The target was the CheW-like domain of the chemotaxis protein CheA from Rhizobium meliloti.

Target sequence: VLDGMVVTVANQTLVVPLTAIVETLQPEASAIHSFGSSQRLISIRDSFCPLVDVGRILNFRGAQANPVEGVALLVESEGGGQRALMVDAIQGQRQVVIKSLEANYTHVPGIAAATILGDGRVALILDVDAIVAASRG

Starting minibinder sequence: GRREAAKEVKKILKENPNKSVEEIIEMVKKVFKKYGVSESFLEKNLKPGIPPPFKILILKAYVMYFEQ

Co-folded model of the target and the binder:
């Protein structure tokens, strides 16, 4: 059983483990800072935090997401440091039962597991550390 | 039902590693029709734009959840 935040990215249902989440934020345009060709930060209190475009990293989208049209999840990776994961919407917290994908040791980058929710949607369990690592490249 | 369909989907995934995801989905649709399983799972979960490895993962989740 995993406690997770159920979110939507490009019409896909993902679950982000609650243990990784520091807080959720509604981004405002004034808090978003761009530099270079693709690097964006969100200002949170007296700090800046890199934005991580989950939909781009998972190849669900070709275009950059607009943070103010969605929600940011401030996460802390086990490798250290905070990132703000851009998702389209939060659906709520749920406990999900993870079945082993033993026959599927084929690695899908960024996803730790999958489950099926009570309404029939497949939810993909996000591997936060892998997503953060992929955002650096 | 879903259990029998899931067992055949597992076989399809195991036996057709070189087929495209689109070919695999068409085979799965035929299995669902054979066993009277609605295509609602496929419509709900296999949306356009999802990369092929994620579509395969979604089908594997169906197998794991319903083959019992």

All structures, and every verdict on whether a mutation helped, hurt or preserved binding, were computed rather than measured.

The first candidate, Tyr65Gln in the binder's fourth helix, was predicted to weaken binding greatly. The tyrosine had rested against target Lys99 and Ile116, whereas glutamine reached only Ile116. Losing the lysine probably mattered, and the starting design remained the current lead.

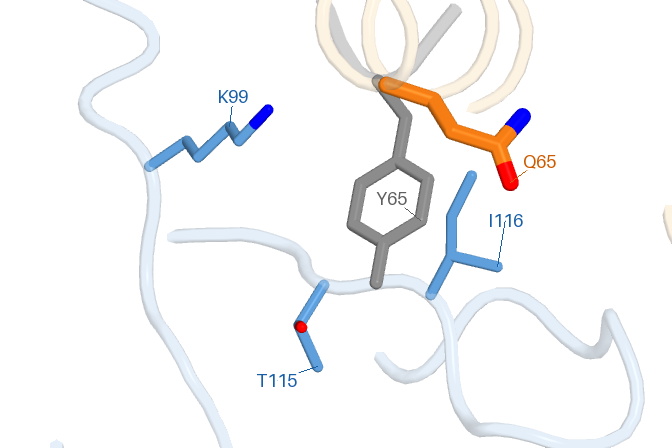
Tyr65Gln is shown near target Lys99 and Ile116, with the old side chain gray, the new one orange and target residues blue. These views use one predicted model apiece and draw its polar contacts as dashes; a bond that most other predictions lack is treated as absent in the text.

Pro51Leu, in the loop before that helix, was strongly disfavored by the calculation. Proline had touched target Asn59 and Phe60, but leucine kept only Asn59, and binder Phe54 lost target Leu58 and Ile111. Proline restricts the backbone, so it may have helped position this whole stretch.

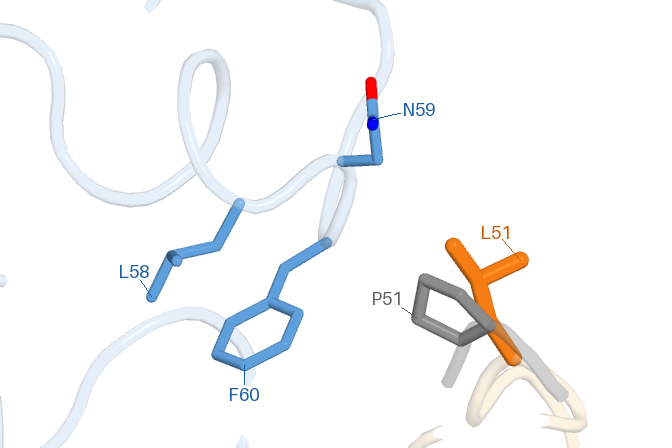
Pro51Leu is shown beside target Leu58, Asn59 and Phe60.

Lys60Leu, in the fourth helix, left predicted binding about the same. The lysine had only grazed target Asn104 and Thr106, while leucine settled against target Leu101 and Tyr105. The added hydrophobic contact brought no clear benefit, and the mutation was not kept.

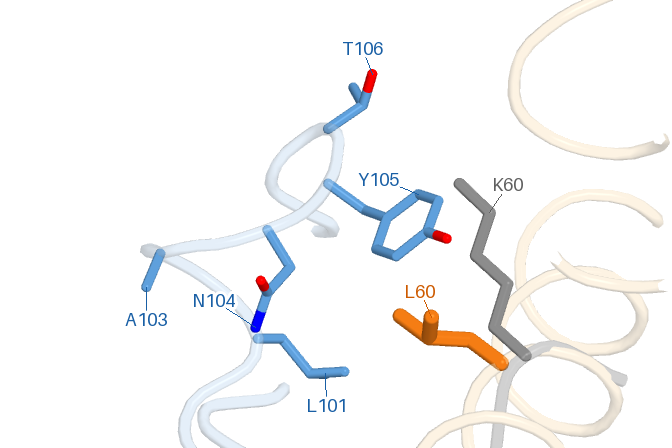
Lys60Leu is shown with target Leu101, Asn104, Tyr105 and Thr106.

Tyr65Glu was computed to be slightly favorable. Glutamate preserved the contact with target Ile116 and replaced the ring's packing against target Lys99 with a salt bridge. Since the similarly sized but neutral glutamine had fared poorly, the negative charge was the likely advantage. This candidate became the current lead.

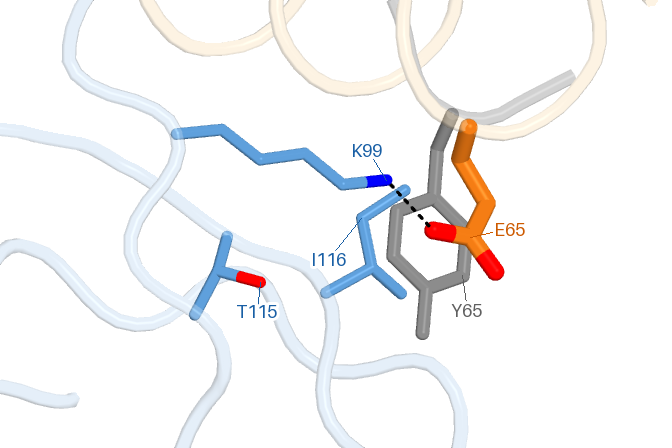
Tyr65Glu is shown beside target Lys99, Thr115 and Ile116.

The next candidate paired Asn45Phe in the third helix with Leu57Tyr in the fourth and was far less likely to bind, by the model. Binder Asn45 had hydrogen-bonded to the backbone of target Gly120 and Val122, and binder Leu57 had lain against target Val108, Ile111 and Ala114. The mutated binder could not be placed reliably, so its contacts were uncertain, and this candidate alone could not assign the loss to either mutation. Both were dropped.

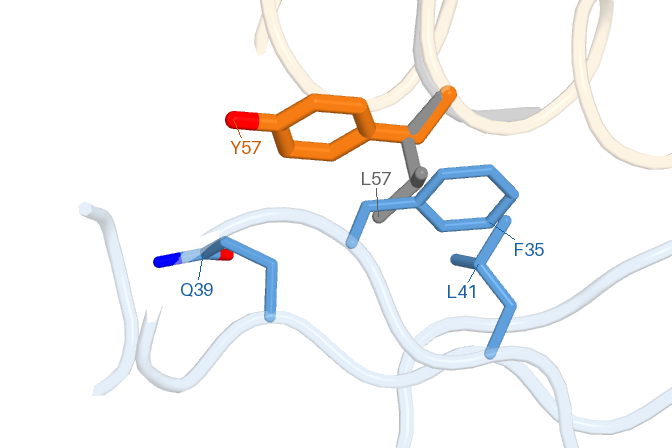
Leu57Tyr is shown near target Phe35, Gln39 and Leu41, with the earlier binder superimposed on the candidate's pose.

Asn45Met was predicted to weaken binding sharply. Methionine lay against target Ile116, Gly120 and Val122, with a backbone-to-backbone hydrogen bond to Gly120. However, the asparagine's bond to Val122 disappeared, as did the one from binder Lys44 to the backbone of target Asp119. Nonpolar packing apparently could not replace an amide suited to the target's backbone, so asparagine stayed.

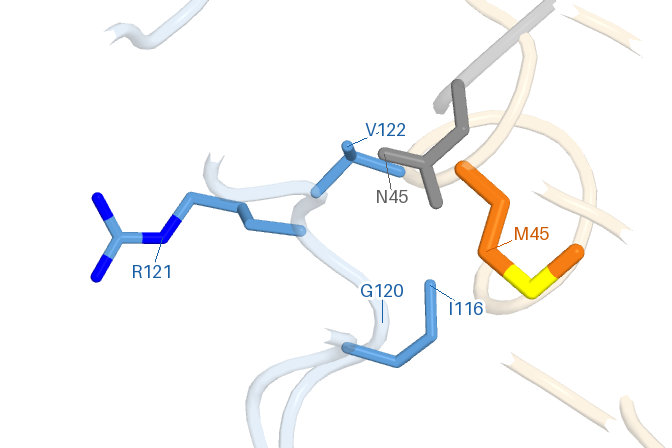
Asn45Met is shown with target Ile116, Gly120, Arg121 and Val122.

Ala61Thr, in the fourth helix, was favored by the calculation. Alanine had touched only target Val122, whereas threonine lay along the target strand formed by Ala114, Thr115 and Ile116. Binder Phe66 also regained a contact with Ile116 that had lapsed with Tyr65Glu. The modestly larger side chain seemed to fit this strand better, and it joined the current lead.

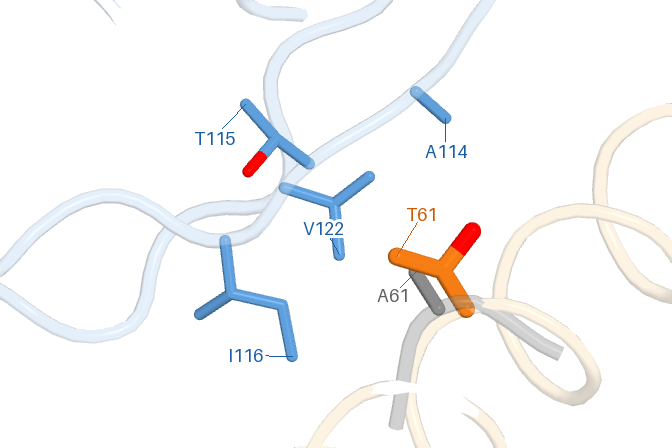
Ala61Thr is shown among target Ala114, Thr115, Ile116 and Val122.

Phe54Tyr and Met64Ile, made together in the fourth helix, were predicted to strengthen binding. The tyrosine kept the ring's contacts with target Leu58, Phe60, Val108 and Ile111, gave up Leu124, and added a hydrogen bond to the backbone of target Pro109. Isoleucine retained the methionine's contact with target Lys99 and also reached target Tyr105. A hydroxyl finding a partner at the rim of a hydrophobic patch was a plausible benefit, but neither mutation was tested alone. Both were carried forward.

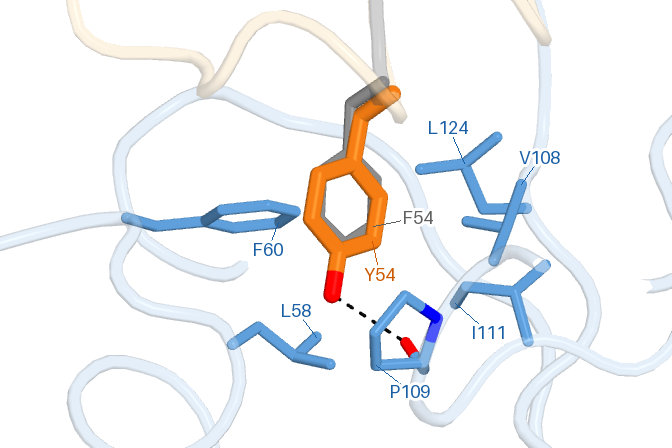
Phe54Tyr is shown with target Leu58, Phe60, Val108, Pro109, Ile111 and Leu124.

Leu57Tyr, now on its own, was computed to be roughly neutral. Tyrosine covered the same target residues as leucine (Tyr105, Val108, Ile111, Ala114 and Leu124) and extended to Thr106 and Ala113, while contacts elsewhere were both gained and lost. This tolerance pointed toward Asn45Phe as the trouble in the earlier pair, although the surrounding design had since changed. The current lead kept leucine.

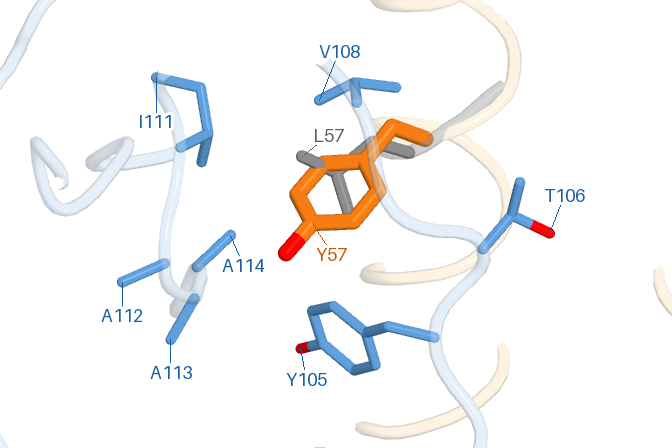
Leu57Tyr is shown with target Tyr105, Thr106, Val108, Ile111, Ala113 and Ala114.

With Thr61Val, the binder was less likely to bind, by the model. Valine kept the threonine's contacts with target Ala114, Thr115 and Ile116 and even added Val122, so the local contacts did not explain the decline. Because the two side chains have nearly the same shape, the threonine hydroxyl may have mattered, though no hydrogen bond from it to the target was seen. Threonine was retained.

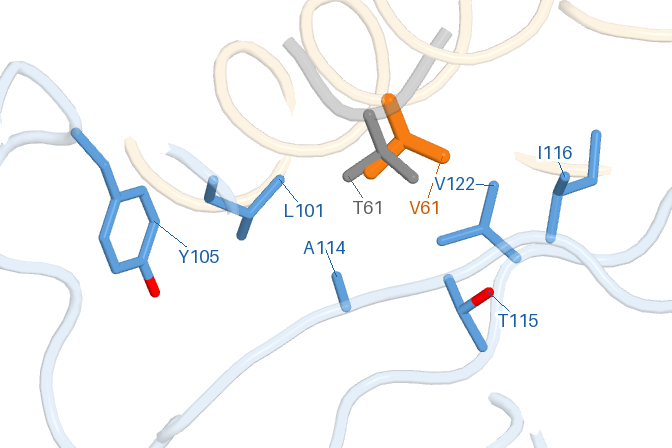
Thr61Val is shown beside target Ala114, Thr115, Ile116 and Val122.

Pro51Phe was computed to be highly unfavorable. Like leucine before it, phenylalanine touched target Asn59 but lost target Phe60. The same result from different hydrophobic replacements suggested that the loop depended on proline's compact, rigid ring, and the current lead was unchanged.

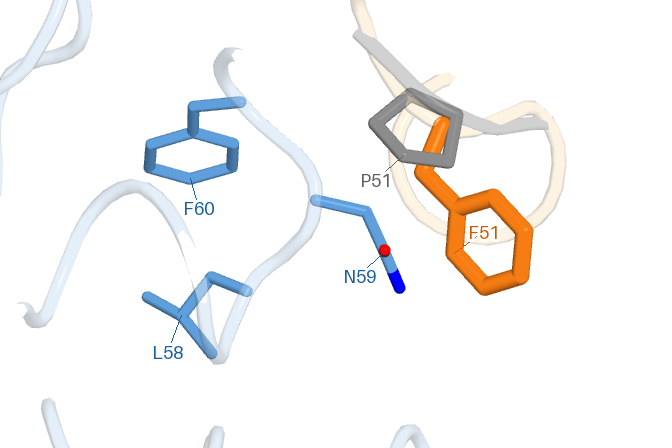
Pro51Phe is shown near target Leu58, Asn59 and Phe60.

Thr61Tyr was heavily disfavored by the calculation. Tyrosine formed hydrogen bonds to the backbone of target Lys99 and Ala114, but gave up the threonine's contacts with target Thr115 and Ile116. Binder Phe41 also lost target Ile116, and binder Leu57 lost target Tyr105. The ring was probably too bulky to fit without unsettling other contacts, and it was set aside.

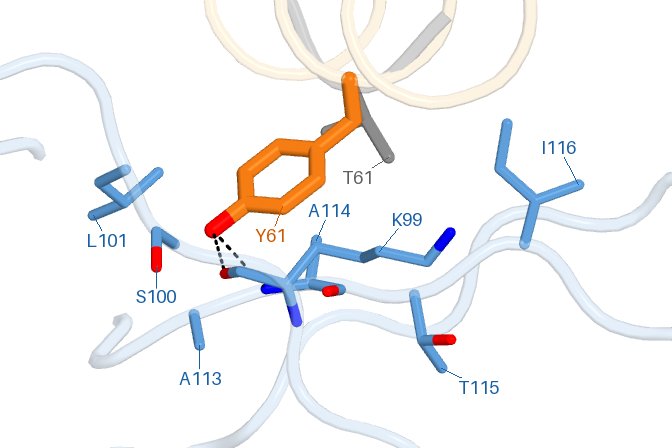
Thr61Tyr is shown with target Lys99, Leu101, Ala113, Ala114, Thr115 and Ile116.

Ile50Leu, in the loop beside binder Pro51, was predicted to strengthen binding slightly. Isoleucine had merely brushed target Gln12, whereas leucine rested against both Gln12 and target Phe60. Moving the branch point farther from the backbone probably let a side chain of equal size meet the surface better. This candidate became the current lead.

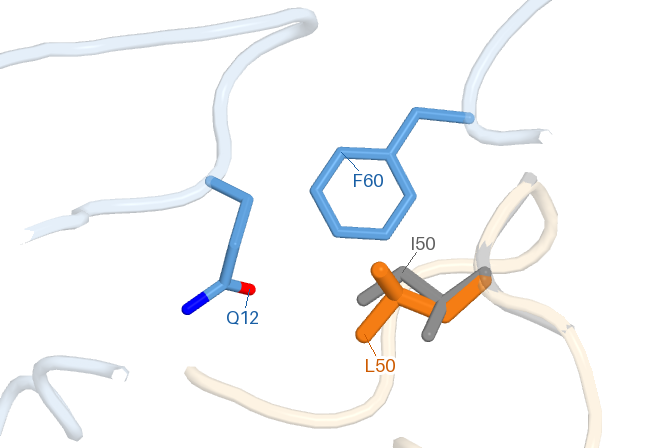
Ile50Leu is shown beside target Gln12 and Phe60.

Phe41Gln, in the third helix, was computed to be unfavorable. Phenylalanine had covered target Ile116 and Val122, while glutamine instead hydrogen-bonded to the backbone of target Gly120. Binder Lys44 also lost its bond to target Asp119 and its packing against Gly120 and Arg121. The new polar contact apparently did not repay these losses, so phenylalanine stayed.

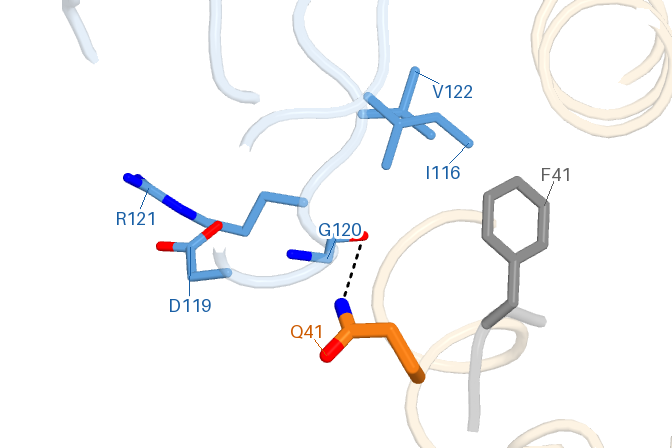
Phe41Gln is shown with target Ile116, Asp119, Gly120, Arg121 and Val122.

Asn45Tyr made the design much less likely to bind, by the model. Tyrosine still leaned on target Arg121 and Val122, but the hydrogen bonds to the backbone of Gly120 and Val122 were gone, along with the bond from binder Lys44 to target Asp119. As with methionine, a larger side chain seemed to disrupt a close polar fit, and the mutation was discarded.

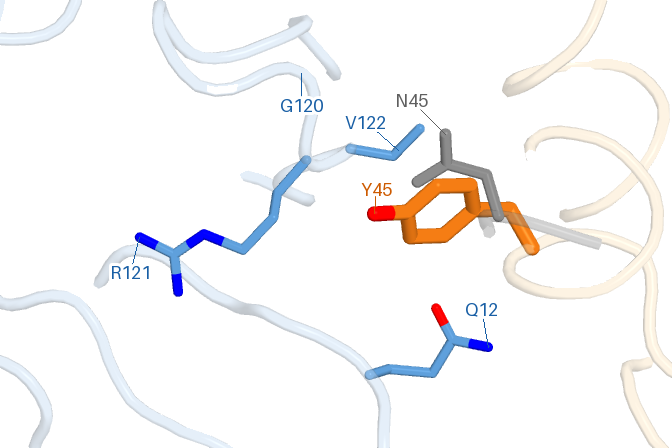
Asn45Tyr is shown near target Gln12, Gly120, Arg121 and Val122.

The best design overall carried Ile50Leu, Phe54Tyr, Ala61Thr, Met64Ile and Tyr65Glu. It was predicted to bind far better than the start, and its interface was modelled with confidence.

Final sequence: GRREAAKEVKKILKENPNKSVEEIIEMVKKVFKKYGVSESFLEKNLKPGLPPPYKILILKTYVIEFEQ

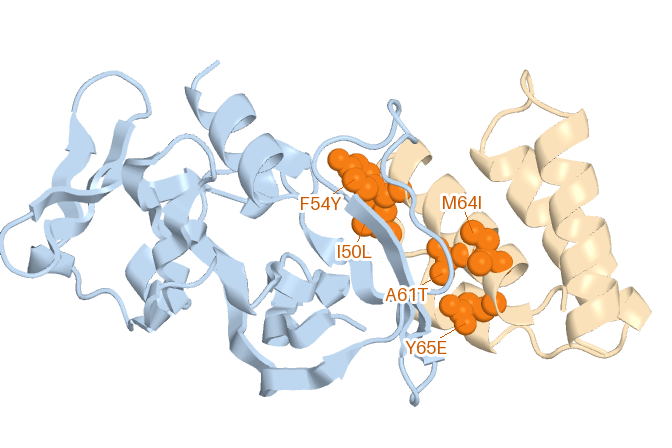
The whole final complex is shown with the target pale blue, the binder pale orange and the side chains that differ from the start as orange spheres.

Overall, the predictions favored a binder that covered the target's hydrophobic surface while making precise bonds to its backbone. In the binder's third helix, that meant a hydrophobic ring at position 41 over target Ile116 and Val122, and asparagine at 45 bonded to target Gly120 and Val122. In the loop, they favored proline at 51 and, slightly, leucine at 50, both against target Phe60.

In the fourth helix, the preferred arrangement put tyrosine at 54 on the patch around target Phe60 and Val108, together with isoleucine at 64, and a small threonine at 61 along target Ala114 to Ile116. Position 65 did best when it engaged target Lys99, with glutamate a little ahead of tyrosine. Position 57 accepted leucine or tyrosine, and position 60 lysine or leucine. The calculations argued against larger side chains at binder positions 45 and 51, valine or especially tyrosine at 61, and glutamine at 41 or 65, even where these brought new contacts.